# Interface mutations in a minibinder designed against UspA

The target is the universal stress protein UspA from Streptomycetaceae. Its site consists mainly of two helices with exposed nonpolar side chains and the loop that joins them.

Target sequence: MGIVIWIAEGTWPACVDAARERARDDEELTLAHVTDPAPAQAAHAVFGGLLGRGRAGRDPGARLEELSATAAGELLDAAARRLGRPARRRELSGRVEREIVRAAEGADLLVCARDGDRERLGPHSLGPATRFVVDHAPCPVLLVWPQAAPDVDSLPEPPPKPPGPHHPPPGPPPPEPPHRPGPPPPPPAAPGV

Starting binder, 63 residues: MEYELVWEFRDGEEIVMTINPVKVYIRREDGYFYLEAINEDGESHRARIPARYLPDIYLRPAQ

The two are predicted to dock like this:
Amino acid sequence: MGIVIWIAEGTWPACVDAARERARDDEELTLAHVTDPAPAQAAHAVFGGLLGRGRAGRDPGARLEELSATAAGELLDAAARRLGRPARRRELSGRVEREIVRAAEGADLLVCARDGDRERLGPHSLGPATRFVVDHAPCPVLLVWPQAAPDVDSLPEPPPKPPGPHHPPPGPPPPEPPHRPGPPPPPPAAPGV
Amino acid sequence: MEYELVWEFRDGEEIVMTINPVKVYIRREDGYFYLEAINEDGESHRARIPARYLPDIYLRPAQ
Repeated sequence: MGIVIWIAEGTWPACVDAARERARDDEELTLAHVTDPAPAQAAHAVFGGLLGRGRAGRDPGARLEELSATAAGELLDAAARRLGRPARRRELSGRVEREIVRAAEGADLLVCARDGDRERLGPHSLGPATRFVVDHAPCPVLLVWPQAAPDVDSLPEPPPKPPGPHHPPPGPPPPEPPHRPGPPPPPPAAPGV
Repeated sequence: MEYELVWEFRDGEEIVMTINPVKVYIRREDGYFYLEAINEDGESHRARIPARYLPDIYLRPAQ
């Protein structure tokens, strides 16, 4: 039972604020951060496989791992200070979207942010990982803007309607009886104004 | 000619690799370094590394 707050660079303050405003005093809060190991793994591969023939001494992948861990700890520390109440910390490693979905298992609420386009309403407001999380989270999701929401006037135009099934135009109306003038059939509709 | 591939970290540490007859291509774009190293046998190793923790990755002559 509790609220899981997805802590990521550039979006975590809004998620923390939203969780703080909505959490009951007796709710458990969890700050969850995911480190992507792929950059350090790529640096290991360059060092170990081809170029690191003996003399470098140190593996740049190991250094990237150290810096990533320090950055994760600093981010979680800042989030805990801003939250201002006790919370659990989860430091995860792996595919970010999958680790967050796992962290949301059994949660009452997952708080995450629109981490894509922040200037327009629309589907590009979600980055790919966030879209995956929203689609797959096994709990309710509170989705926040990292800053002020874009103006409603930024809604994208709807896509053009697909062509309808091939319809022949309606035939002309039957002739009206000779002594009963009716109103003429309306012209085919044209788009208004 | 020998070159050094230098990995410069934001805390001031450098890690230096001596490279002997390989081709190395480095470019920086959109907050990433793109590195490709091709050895004498033609094997290609590629890496895409966020620049967040590395101010630079570069080549210099080994003199």

All structures here are models, and effects on binding are computed from them rather than measured. The first target helix presents Pro39, Val46, Phe47 and Leu50, and the second presents Pro60, Arg63, Leu64 and Leu67. The binder meets them with its β-strands and loops. Below, residues belong to the binder unless assigned to the target. Each variant is compared with the parent, the best design up to that point.

(1) V22E/L35W/L54K replaces Val22, which grazes target Leu51, and Leu35 and Leu54, which rest against target Val46 and Leu64, respectively. The combination is predicted to be a large loss for binding, and the starting design remains the parent. No reliable pose emerges, so the new contacts are unknown. Two charges and a bulky indole may fit poorly against this nonpolar surface, but their effects cannot be separated.

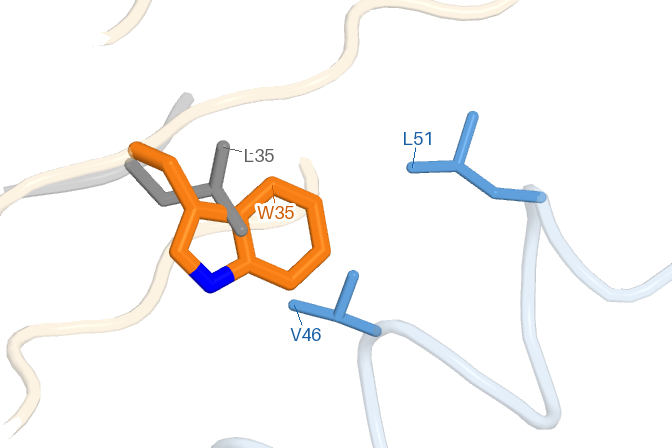
L35W overlaid on the parent's pose near target Val46 and Leu51, with the old side chain gray, the new one orange and target residues blue. Here and below, any dashes link polar atoms that lie close in one sampled model; a bond that most other predictions lack is treated as absent in the text.

(2) I19V/Y53F alters Ile19, which contacts target Leu51, and Tyr53, which lies against target Leu64, Leu67, Ser68 and Ala71. The variant is predicted to bind more strongly and becomes the parent. In a shifted pose, Val19 meets target Leu50, while Phe53 keeps the tyrosine's partners. Removing a methyl group and a hydroxyl may let the surfaces settle differently, though the contacts single out neither mutation.

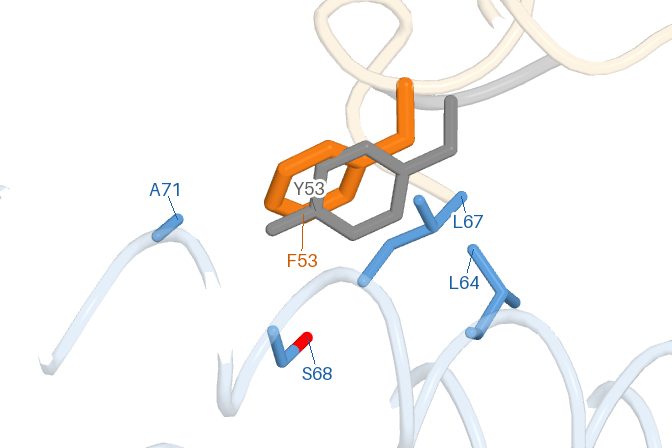
Y53F beside target Leu64, Leu67, Ser68 and Ala71.

(3) T18Q/H45Y/R48E changes His45, which sits on target Val46, and two peripheral residues: Thr18, near target Leu50 to Arg53, and Arg48, near target Pro39. The mutations are computed to make the binder bind better and are carried forward. The pose moves, placing Tyr45 against target Ala45 and Leu50, Met17 against target Pro60 and Ile49 against target Pro39. Gln18 and Glu48 remain peripheral. The larger ring plausibly covers the first helix better, although its contribution is not isolated.

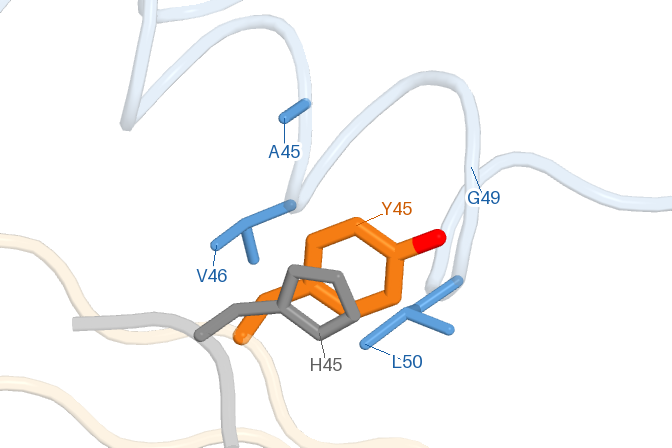
H45Y with target Ala45, Val46, Gly49 and Leu50.

(4) N20R/P55K replaces two residues with no persistent target contact. The pair is a predicted gain for binding, and this variant becomes the parent. Arg20 lies against target Gly52 and forms a main-chain hydrogen bond with target Leu50, while Gln18 forms another with target Gly52. Trp7 gains target Val46, and Lys55 stays unengaged. Losses include the Leu54 contact with target Leu64 and a salt bridge from binder Arg52 to target Glu9. Neither new charge finds a target partner, so the benefit may come from a better backbone fit along the target loop.

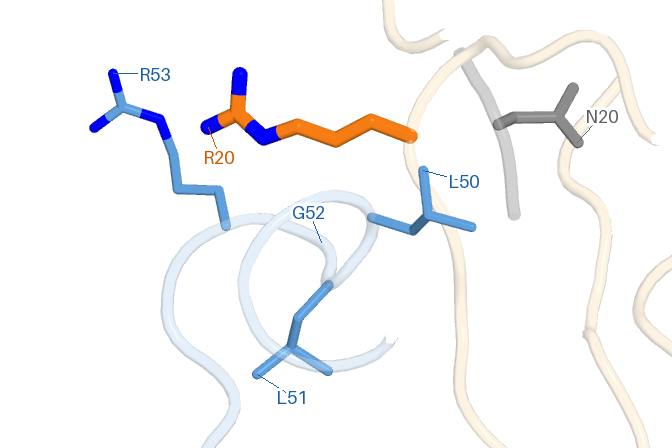
N20R alongside target Leu50, Leu51, Gly52 and Arg53.

(5) P21V/L54M changes two loop residues that have no steady hold on the target in this parent. The variant is expected to bind about as strongly as the parent and is not kept. Val21 reaches target Leu50, and Met54 only brushes target Leu64. Because Met17 and Val22 both lose target Leu50, the new packing may simply replace the old.

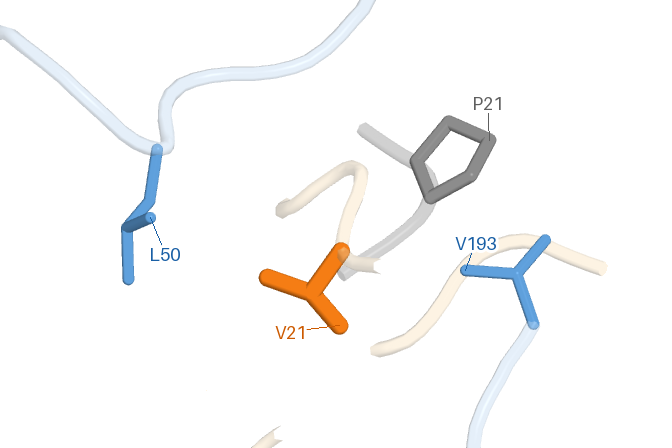
P21V near target Leu50 and Val193, with the parent overlaid on the new pose.

(6) E48R/D56E reverses the charge of Glu48, at the fringe of target Pro39, and lengthens Asp56, which has no lasting contact. In the model the binder binds essentially no differently, and the parent stands. Arg48 is just as marginal and Glu56 gains no partner, suggesting that neither side chain contributes much.

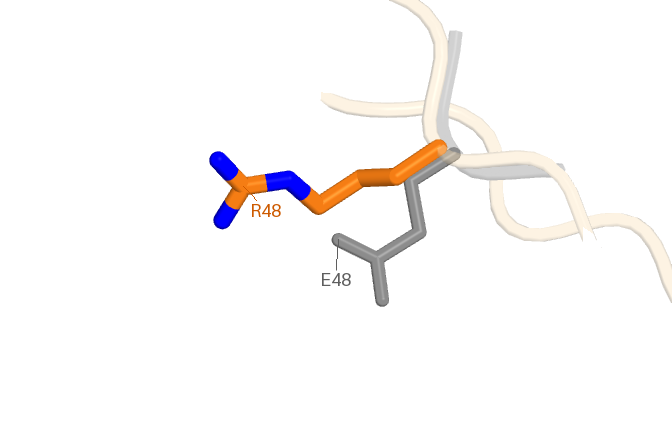
E48R, with no target residue near enough to draw.

(7) R28H/E48R pairs the same reversal near target Pro39 with a mutation of Arg28, which lies outside the interface. The pair is predicted to be binding-neutral and is set aside. His28 finds no target partner, and Arg48 again only skims the proline, so the charge at position 48 appears unimportant.

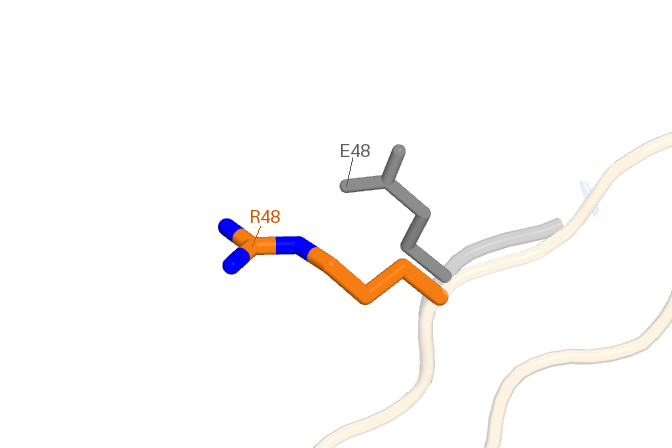
E48R in the R28H/E48R variant, with no target residue within drawing range.

(8) Q18T/E48R restores two starting residues, replacing the peripheral Glu48 and also Gln18, whose backbone bonds to target Gly52. Modelled binding is about as strong as that of the parent, which is retained. Thr18 keeps the hydrogen bond, and Arg48 stays at the margin. A bond between main-chain atoms needs no particular side chain, which probably explains the tolerance.

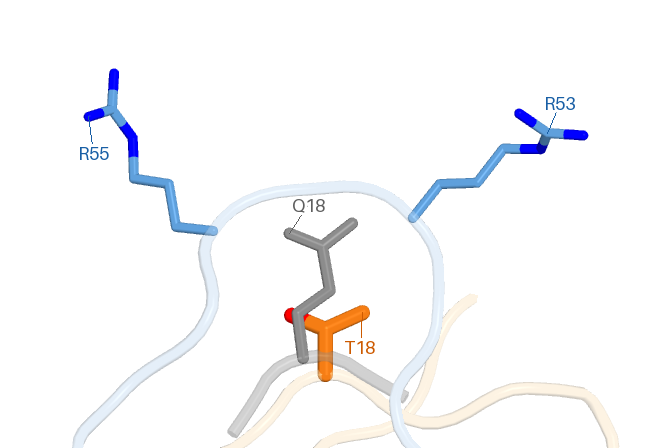
Q18T near target Arg53 and Arg55.

(9) Y25I/P50M replaces Tyr25, which touches target Ala189 near the C-terminus, and Pro50, which rests on target Pro39. The mutations are predicted to make the binder bind worse and are dropped. Ile25 loses its contact, and Met50 hardly reaches the target proline. The pose shifts and Arg20 loses its bond to target Leu50, although Leu54 regains target Leu64. A compact, rigid proline may seat this edge better than a flexible methionine, but the two mutations are not tested separately.

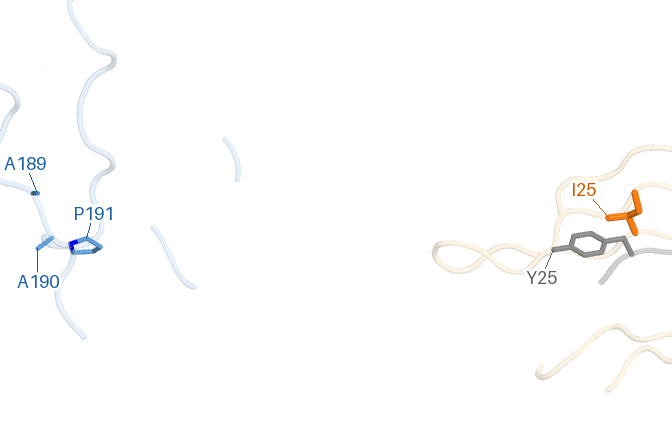
Y25I beside target Ala189, Ala190 and Pro191.

(10) V24T/Y25D makes two positions more polar: Val24, which grazes target Ala190, and Tyr25, which contacts target Ala189. The change is computed to be binding-neutral, leaving the parent in place. Neither new residue holds the target, so contact with its tail seems dispensable. Arg20 loses its backbone bond to target Leu50, perhaps offset by a new hydrogen bond from Asn39 to the backbone of target Gly49.

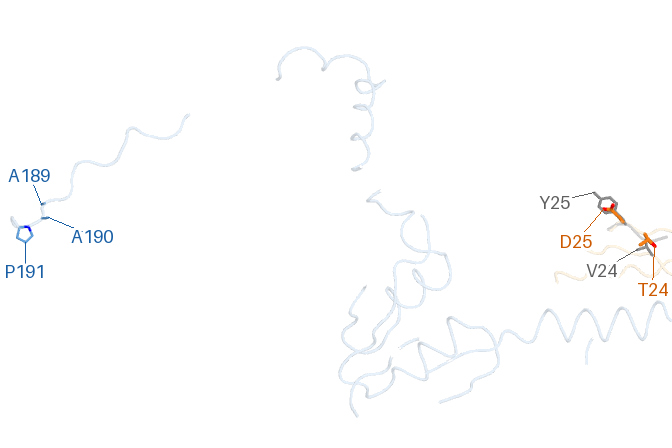
V24T/Y25D with target Ala189, Ala190 and Pro191.

(11) L5W/F9Y enlarges Leu5, in slight contact with target Val46 and Leu50, and adds a hydroxyl to Phe9, which nestles among target Pro60, Arg63, Leu64 and Leu67. The variant is predicted to bind far less strongly than the parent and is discarded. Trp5 presses on target Val46 and Leu50, and Tyr9 hydrogen-bonds to the backbone of target Pro60. However, the pose shifts, Trp7 and Met17 lose target Val46 and Leu50, respectively, and the Gln18 backbone bond breaks. Added bulk at either position may displace neighbors that already fit.

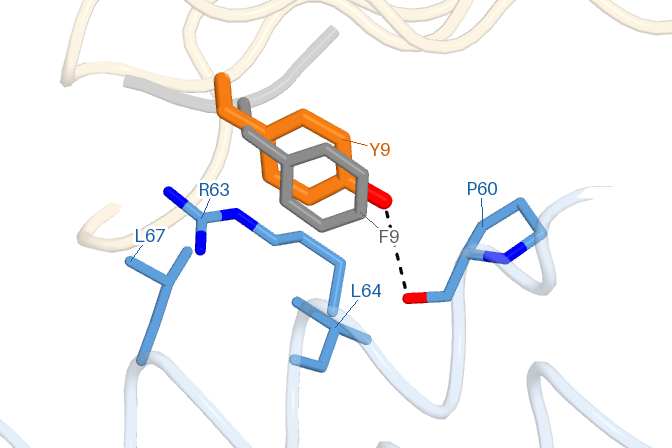
F9Y among target Pro60, Arg63, Leu64 and Leu67.

(12) M17Q/Y25E/I38T replaces Met17, which covers target Phe47, Leu50 and Leu51, along with Tyr25, on target Ala189, and the unengaged Ile38. The mutations make no appreciable difference to predicted binding and are not adopted. Gln17 still touches target Phe47 and hydrogen-bonds to the backbone of target Val46 and Phe47, which may compensate for lost nonpolar packing. Glu25 has no partner, and Thr38 just reaches target Leu50.

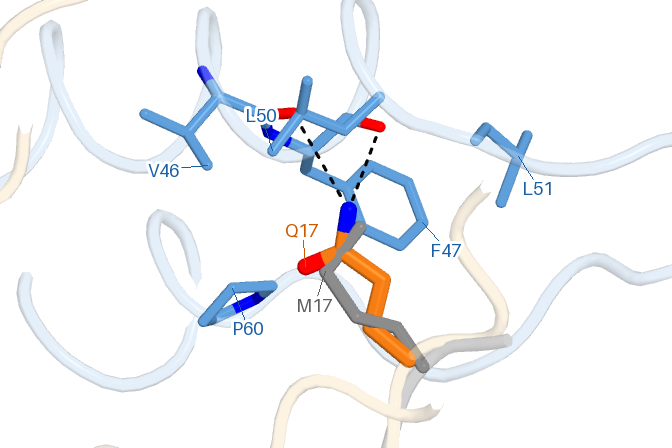
M17Q with target Val46, Phe47, Leu50, Leu51 and Pro60.

(13) Q18T/P21V/I38T alters Gln18, bonded through its backbone to target Gly52, and two residues without stable contacts. The set is binding-neutral in the model, and the parent is unchanged. Thr18 loses the bond this time, and Thr38 remains free. Val21 takes over target Leu50 from Met17 and Val22, and Asn39 bonds to target Gly49, so gains and losses may roughly cancel.

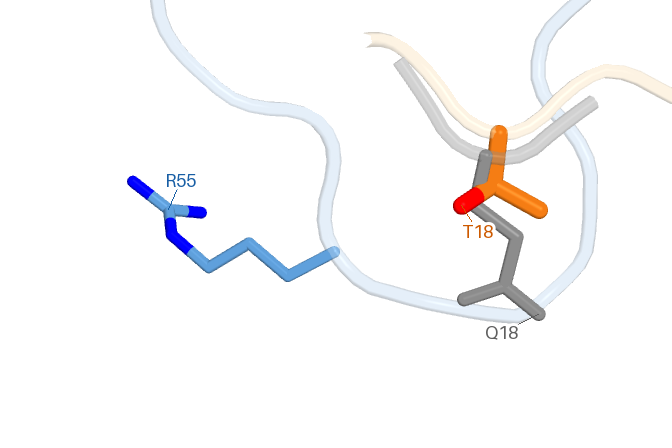
Q18T near target Arg55.

(14) I15M/L35V exchanges Ile15, which lies against target Arg58, Pro60 and Arg63, and Leu35, which meets target Val46. The variant is expected to bind much less strongly than the parent and is rejected. Met15 keeps the same partners, but the shorter Val35 no longer reaches the target. Trp7 also loses target Val46, although Tyr45 gains it, and both Gln18 and Arg20 lose their backbone bonds. A gap at position 35 is a plausible cause, though Met15 may contribute.

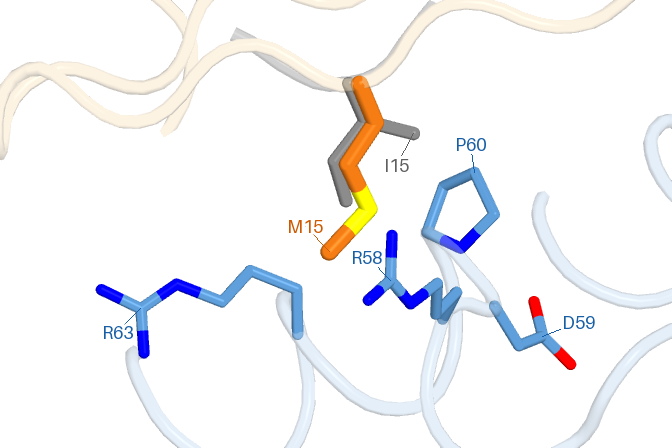
I15M against target Arg58, Asp59, Pro60 and Arg63.

(15) L35R/Y45F/I49G changes Leu35, on target Val46; Tyr45, on target Ala45, Gly49 and Leu50; and Ile49, between target Pro39 and Leu64. The mutations are predicted to make the binder bind far worse, and none is kept. The complex cannot be modelled with confidence. Arginine would bring charge against a nonpolar patch, and glycine would remove a side chain bridging both helices, so either could be responsible.

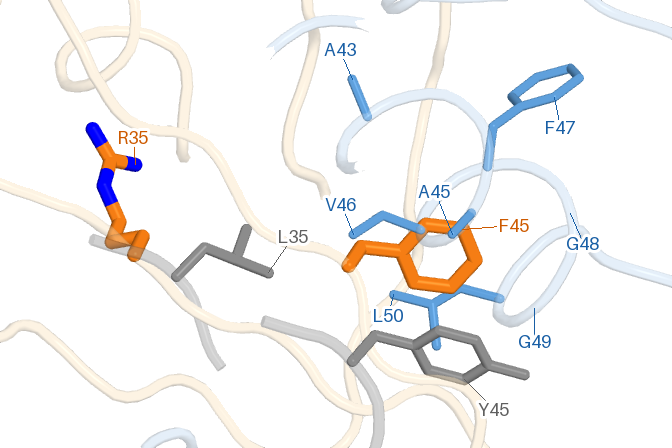
L35R/Y45F overlaid on the parent's pose, near target Ala43 and Ala45 through Leu50.

(16) V19I/E36D/R46K makes conservative changes at Val19, which contacts target Leu50, at the unengaged Glu36, and at Arg46, which brushes target Ala42. The combination is computed to be binding-neutral and is not carried forward. The new residues behave like the old, although Ala47 loses target Ala42. Position 19 apparently accommodates either branched side chain in this background.

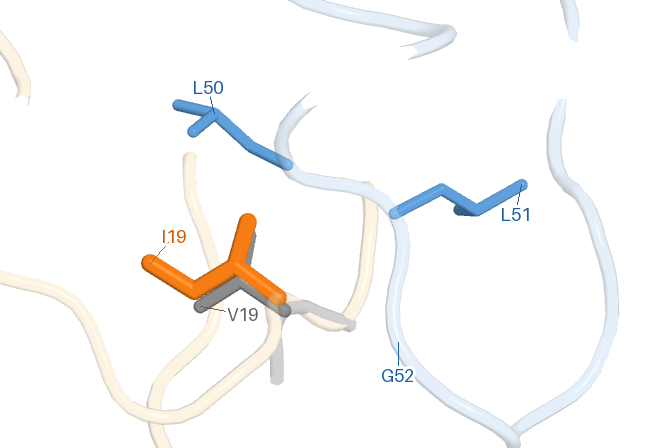
V19I beside target Leu50, Leu51 and Gly52.

(17) M17F/F53Y replaces Met17, on target Phe47, Leu50 and Leu51, and Phe53, on target Leu64, Leu67, Ser68 and Ala71. The variant is predicted to bind about as strongly as the parent, which stays. Phe17 keeps the methionine's partners and takes over target Pro60 from Phe9, while Tyr53 retains only the two target leucines. Packing seems to be redistributed without a net benefit.

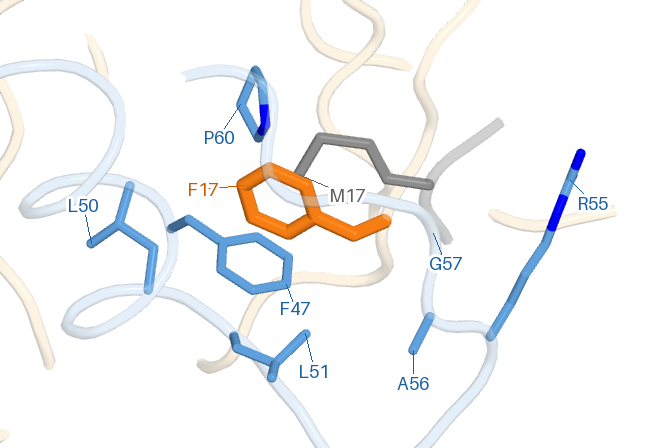
M17F with target residues including Phe47, Leu50, Leu51 and Pro60.

(18) Y25D/F53Y changes Tyr25, next to target Ala189, and Phe53, on the second target helix. The binder is expected to bind much as before, and the parent is retained. Asp25 leaves the target's tail, and Tyr53 keeps all its predecessor's partners except target Ala71. Glu2 gains a salt bridge to target Arg55, while Met17 trades target Leu50 and Leu51 for target Pro60. Either aromatic ring appears adequate at position 53.

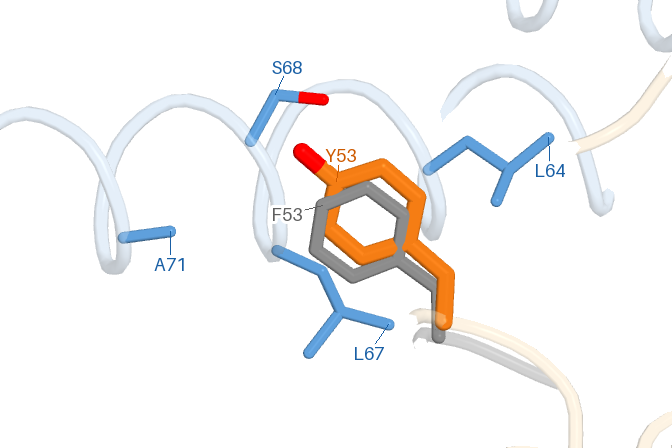
F53Y beside target Leu64, Leu67, Ser68 and Ala71.

The best design overall is variant 4, which carries T18Q/I19V/N20R/H45Y/R48E/Y53F/P55K. It is predicted to bind far better than the starting design, and its interface is modelled with confidence.

Final sequence: MEYELVWEFRDGEEIVMQVRPVKVYIRREDGYFYLEAINEDGESYRAEIPARFLKDIYLRPAQ

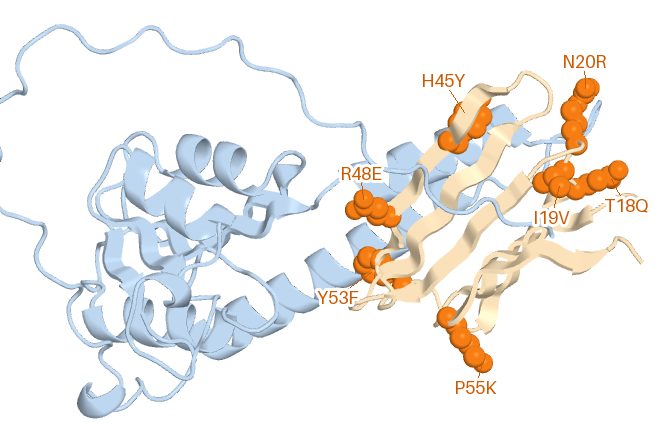
The final complex, with the target pale blue, the binder pale orange and side chains that differ from the start as orange spheres.

The predictions favor a closely fitted nonpolar face spanning both target helices. On the first, this means leucine at position 35 against target Val46, an aromatic Tyr45 and a branched aliphatic residue at 19 around target Leu50, and a compact Pro50 on target Pro39. Trp7 and Ile49 bridge the helices, while Phe9, Ile15 and phenylalanine or tyrosine at 53 cover the second. At the rim, acidic Asp11 and Glu13 pair with target Arg63, and Glu13 also with target Arg58. The backbone at positions 18 and 20 bonds to target Gly52 and Leu50, although either bond can be lost without predicted cost when other contacts form.

The models tolerate methionine, glutamine or phenylalanine at 17, acidic residues at 25 and either charge at 48. They disfavor combinations that resize or charge Leu35, enlarge Leu5 and Phe9, or remove the packing of Ile49 or Pro50, with the caveat that each of these changes is seen only alongside other mutations.